Editing a minibinder against an Archangiaceae ester cyclase

The target was an ester cyclase from Archangiaceae.

Target sequence: MDTKQAREFYLDYLNTIYVERKVDQLDRFFAREIIAHPIVPGVAPGLQGVQAIVQGWVDAFADLRFTVDGFIYEKDMIAPRITMSGTQIGTFLGIPASGRRFEIVDQPHYQLRDGKVVEIWDNPDMLTMLRQLGALPTPGPSA

Starting binder sequence: SDAAFAAYFFQVVKNVLAEVNAAEAASSSSSSELLEELLKELREILATLIRRTKNNEPISDEEKKELMERVRRIFEEFLNQ

Structure prediction before any mutation:
């Protein structure tokens, strides 16, 4: 897969799964035995665990949108810089629907093998997101 | 969902803990006492999460809300110190 093909694959994944909300098609992009980092207790291994996480996002947010602000591809590793946004219409992390919009930057890494993602590293900016949703306080003038 | 909570709430608590811990290390002795109390509470939250997961004990939607509110309160106290 060359860089242009890798970018098309990544955009197709984002659009299909998050924008069109077709979470049941995740196996078109991710291998069944995918390893997702960080590895945390309480998330099933493999595709099942990743699909449950993705479903949580899709259920909680309307109008999920992505801008690819930078794109590095080398040795079958996709490493974009993206801006992700959405409107909270459902419960997320125990936080009731706020109706508020979030917009955060993320820099995930995806290892490809045989045309599918076999390993992912992702650590979205959760504190910024939660502040924007009103779930965590923002620093005030006196802080 | 339970999976999204497991994936991200732990990260949220760790990130708040890291900010409080950094402030405690740089602080005066009176600020240090408050910050130590906040660190203790954050560590208790993490221990609860680890224990529930180890024992395959699901966290109810009401418990998730309560845990998030505890983190919110801790962070508010931290920012106002």

All structures and binding effects described here were computed, not measured.

The first mutant was A3K/R72Y. The binder's A3, in helix 1, lay against target A52 and I53, while its R72, in helix 3, hydrogen-bonded to the backbone of target G134 and A135 and touched L136. The pair was predicted to diminish binding sharply. No reliable complex emerged, so the cause was unclear, and the starting design remained the parent sequence.

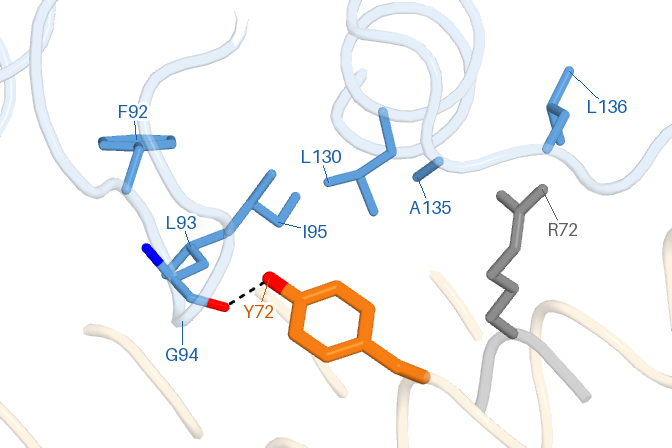
R72Y near target L130, A135 and L136, with the old side chain gray, the new one orange and target residues blue. Each close-up shows one of several predicted models, with close polar atoms joined by dashes; the text counts only contacts that most of the models share.

In S29G/F75Y, the binder's loop residue S29 had no stable contact, and F75 in helix 3 rested on target R131 and P137. Predicted affinity increased, and this became the parent sequence. Y75 hydrogen-bonded to target R131 and lay against L136 and P137, while G29 stayed off the interface. The hydroxyl probably helped by adding a polar bond to an existing ring contact, though the edits were not separated.

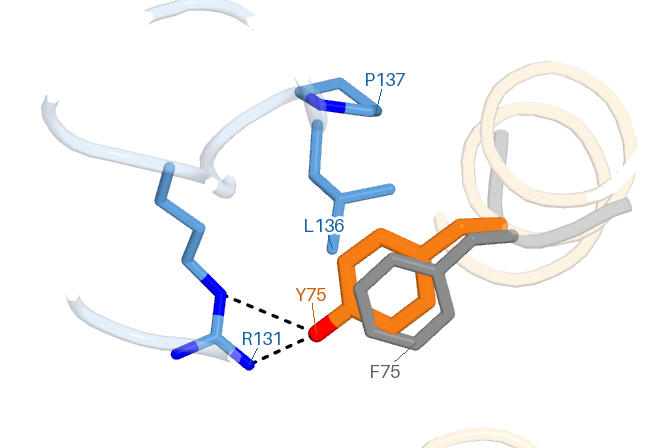
F75Y beside target R131, L136 and P137.

A4L/E76Y enlarged two peripheral binder residues: A4 grazed target G56, F92 and L93, and E76 grazed P137. Computed binding hardly moved, and neither edit was kept. L4 reached target G56, W57 and F92, and Y76 met P137, but neighboring binder residues lost contacts, perhaps canceling the benefit.

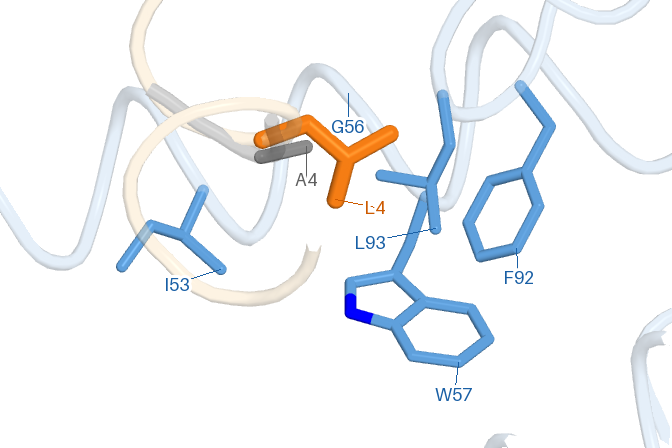
A4L near target G56, W57 and F92.

Y8K/E76S paired another edit at the binder's E76 with replacement of Y8, which hydrogen-bonded to target W57 and also touched I53, F92, L93, P124 and M126. Predicted affinity was about the same, so the parent sequence stood. K8 retained only target I53 and L93, and S76 remained marginal. New contacts from binder A4, F10 and Q11 may have compensated for the missing ring.

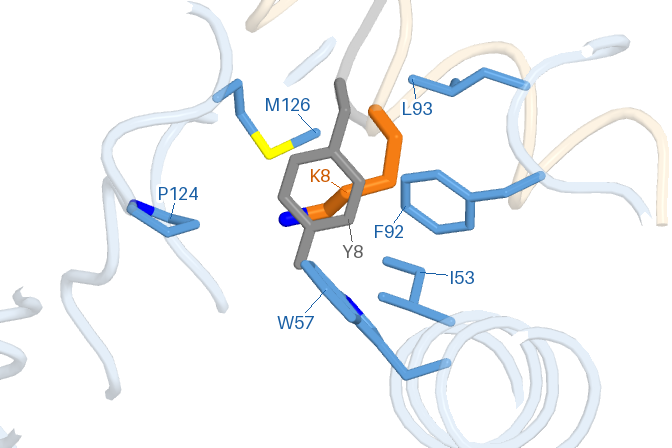
Y8K among target I53, W57, L93 and M126.

A6W/N15W put two tryptophans into helix 1, where A6 skimmed the target's V40–V43 loop and N15 touched L127. The result was a predicted loss. W6 met target G42 and W15 still touched L127, but binder V12 and V16 lost their contacts with target M126 and L127, and binder E19 lost its salt bridge to R131. The bulky rings may have unseated the helix.

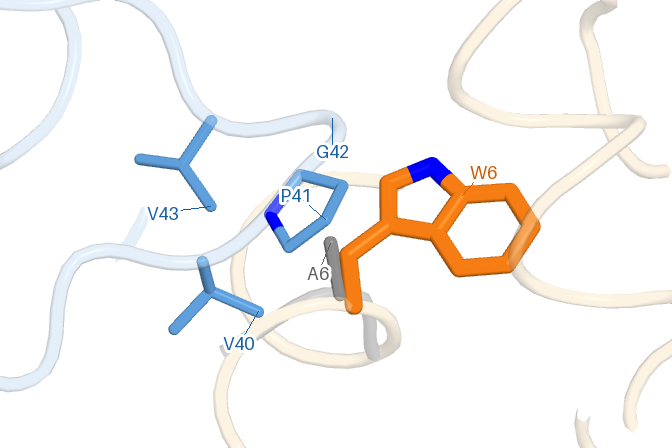
A6W beside the target loop from V40 to V43.

Next came Q11I/K65H. Binder Q11 only brushed target N123, P124 and M126, and K65, in helix 3, brushed G94 and P96. There was no clear predicted change, and the pair was dropped. I11 settled against target P38 and M126, and H65 hydrogen-bonded to the G94 backbone. Contacts lost by binder A3 and T53 may have offset these.

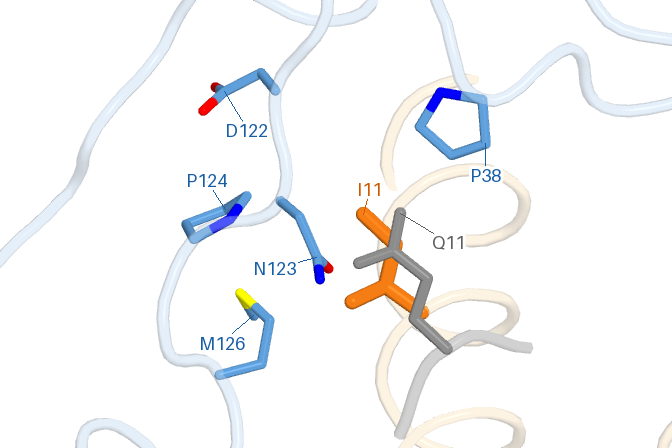
Q11I near target P38 and M126.

Q11L/R72K revisited the loosely engaged Q11 and shortened the binder arginine lying on target A135 and L136. Computed binding went down. L11 made contact with target N123, P124 and M126, but K72 scarcely reached its loop. Lysine kept the charge without the broad guanidinium group, suggesting that charge alone was insufficient there, although L11 could also have contributed.

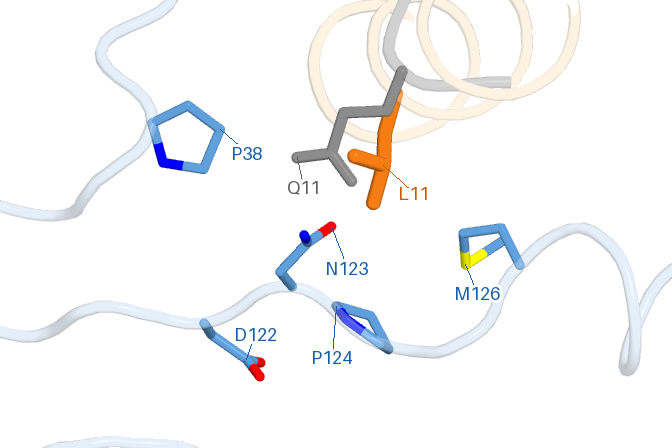
Q11L beside target N123, P124 and M126.

F5L/V12A trimmed two hydrophobic residues of helix 1: F5 sat on target L93, and V12 on M126 and L130. A large predicted loss followed, with no dependable binding pose. Smaller side chains plausibly left this nonpolar patch poorly filled, but either edit could have been responsible.

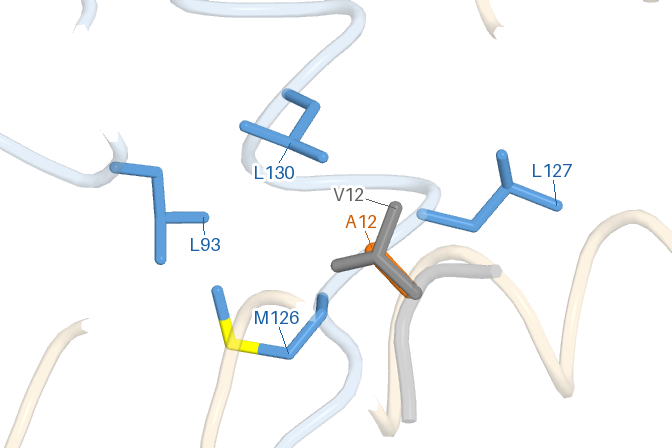
V12A near target L93, M126 and L130.

In A7L/K64R, binder A7 touched target I53, and K64 in helix 3 lay at the edge of L93 and G94. Predicted affinity held steady, and the parent sequence was retained. L7 extended to target P38 and V40, while R64 stayed peripheral. Binder V12 and V16 lost contacts farther along the helix, so the leucine may merely have traded one contact for another.

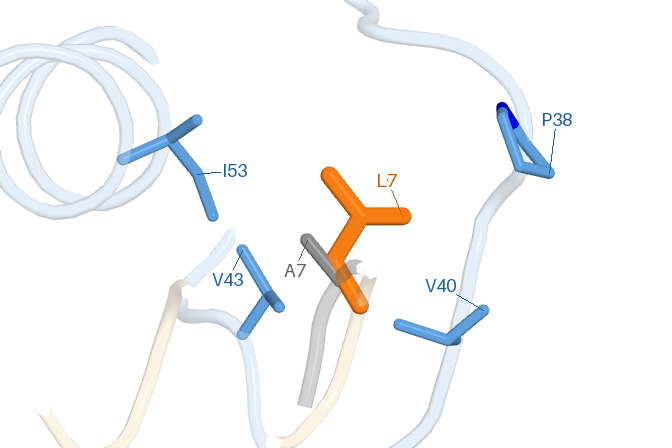
A7L among target P38, V40, V43 and I53.

A6K/L79Q introduced polar side chains at binder A6, beside the target's V40–V43 loop, and L79, which rested on P137 and P139. The predicted effect was negligible, and neither was carried forward. K6 touched target G42 and Q79 kept both prolines, as might be expected at edge positions where polar tips can remain in water.

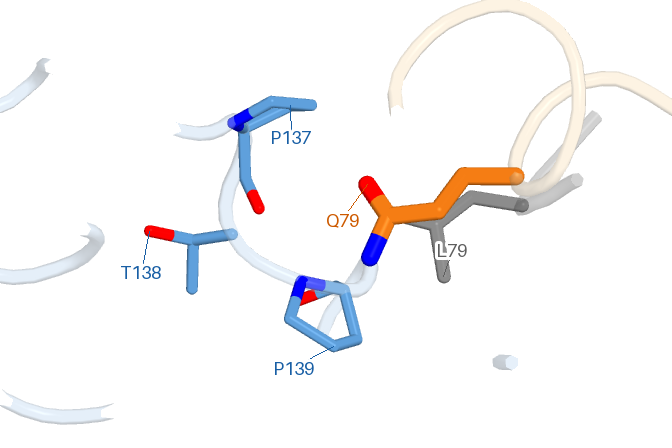
L79Q beside target P137, T138 and P139.

A4N/A7V replaced two alanines in helix 1, A4 barely reaching target G56, F92 and L93, and A7 touching I53. The pair was predicted to boost binding and became the parent sequence. N4 hydrogen-bonded to the target's I53 backbone and lay against I53 and G56, while V7 bridged V40 and I53. Binder Q11 also gained a hydrogen bond to the target's P124 backbone. Modest enlargement seemed to suit this surface, though neither edit could be credited alone.

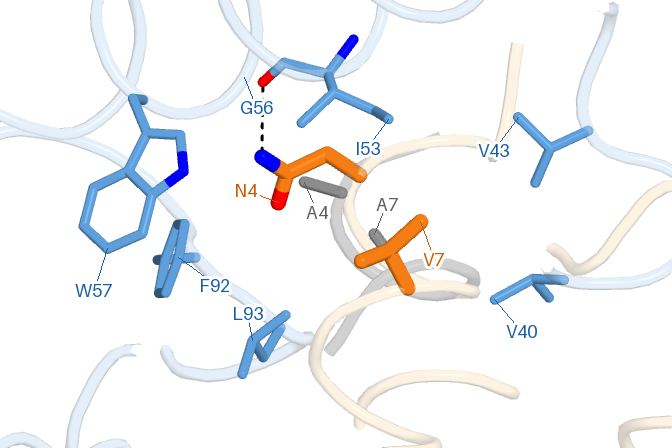
A4N/A7V near target V40, I53 and G56.

F5Y/K64H changed two binder residues facing one target loop, with F5 on L93 and K64 just brushing L93 and G94. Predicted affinity decreased. Y5 added a hydrogen bond to the target's L93 backbone and touched G94, whereas H64 had no lasting contact. Binder N4 and V7 left target G56 and V40 for F92 and P38, so accommodating the hydroxyl may have shifted the helix.

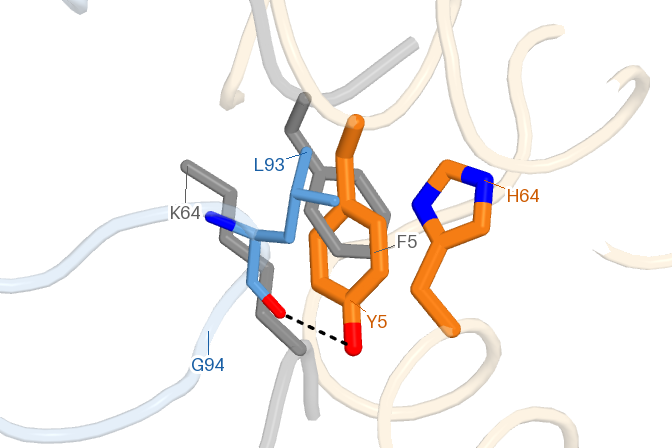
F5Y/K64H beside target L93 and G94.

K65P/R72M altered helix 3, where K65 grazed target G94 and R72 lay on A135 and L136. Computed binding went down steeply. P65 touched target G94 and M72 kept both of the arginine's partners, although binder M68 lost target L130. These contacts hardly explained so large a drop. Proline, lacking a backbone amide hydrogen, may have distorted the helix, and removing the arginine may have added to the cost.

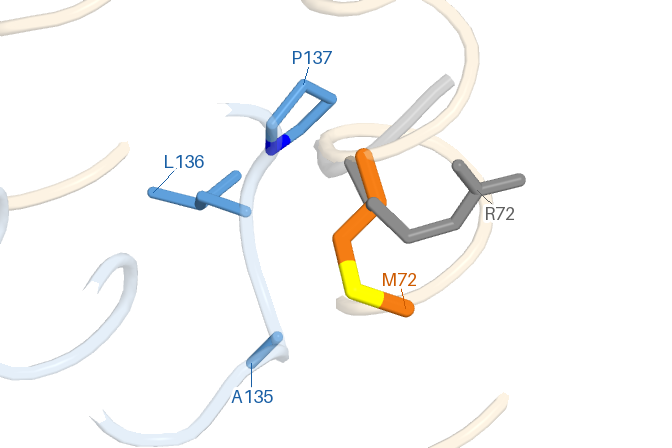
R72M near target A135, L136 and P137.

In Q11K/K64R, binder Q11 by now hydrogen-bonded to target N123 and the P124 backbone and touched M126, while K64 remained at the rim near L93 and G94. This mutant gave a predicted loss. K11 bonded to target N123 and the D122 backbone and touched P38, but left M126; R64 stayed marginal. Since K64R had appeared in a neutral mutant, the likelier cause was a charge in the partly nonpolar site at position 11.

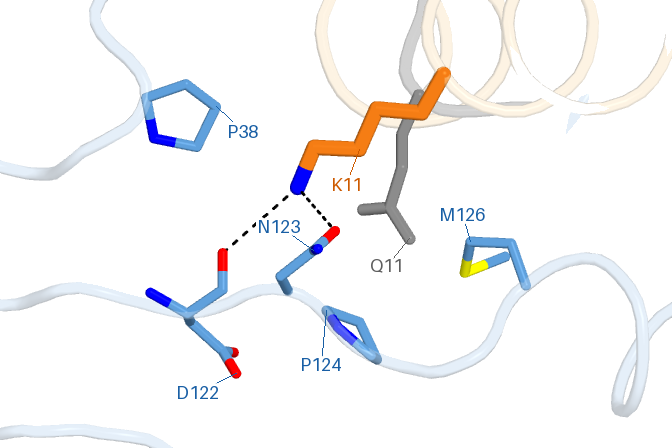
Q11K near target P38, D122, N123 and M126.

Q11M/N15Q replaced the same hydrogen-bonding Q11 along with binder N15, which touched target L127. Computed binding went up, making this the parent sequence. M11 nestled against target P38, P124 and M126. Q15, a methylene longer than asparagine, hydrogen-bonded to target N123 and the backbone of P124, M126 and L127. The edits may have worked together, with flexible methionine filling the nonpolar space and glutamine taking over the polar bonds.

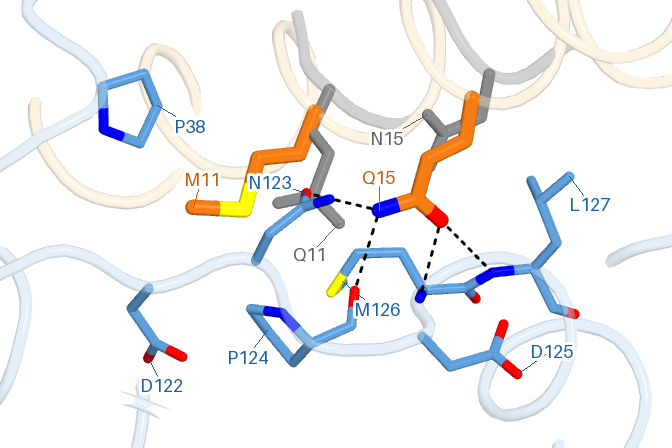
Q11M/N15Q against target P38, N123, P124, M126 and L127.

N4A/M68F removed the binder asparagine bonded to the target's I53 backbone and enlarged M68, which sat on target I95 and L130. Predicted affinity was essentially unchanged, and the parent sequence stayed. A4 made only glancing contact, while F68 additionally reached target L93, A135 and L136. That broader coverage may have been offset by the lost N4 bond and by binder Y8 giving up its hydrogen bond to target W57.

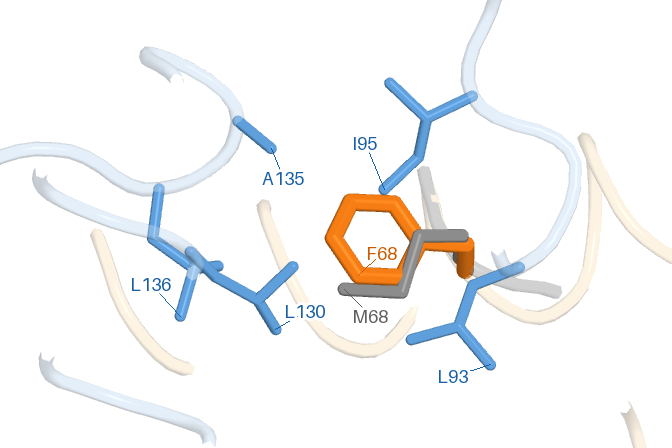
M68F among target L93, I95, L130, A135 and L136.

The best design carried S29G/F75Y, A4N/A7V and Q11M/N15Q. It showed a large predicted gain over the starting design, with a confidently modelled interface.

Final binder sequence: SDANFAVYFFMVVKQVLAEVNAAEAASSGSSSELLEELLKELREILATLIRRTKNNEPISDEEKKELMERVRRIYEEFLNQ

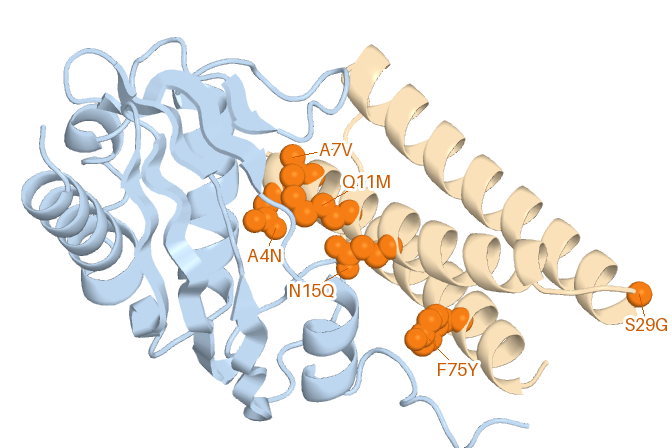
The final complex, with the target pale blue, the binder pale orange and side chains that differ from the start as orange spheres.

For this target, the predictions favored a closely fitted, largely nonpolar face on binder helix 1: F5 on target L93, V7 on V43 and I53, M11 on P38, P124 and M126, and V12 on M126 and L130. Binder Y8 made broad contact, although a mutant with lysine there held its ground. Polar groups were favored where they reached a partner, with binder N4 at the target's I53 backbone, Q15 at the N123–L127 stretch, and E19 and Y75 at R131. On helix 3, the predictions supported a sizable hydrophobic residue at 68 and arginine at 72, since every mutant replacing that arginine fared worse. Binder positions 76 and 79 appeared tolerant.

With the caveat that edits always came in pairs, the predictions argued against shrinking binder F5 and V12 together, tryptophans at 6 and 15, tyrosine at 5, lysine at 11 and proline at 65. Added contacts often brought no predicted gain when others were lost along the helix.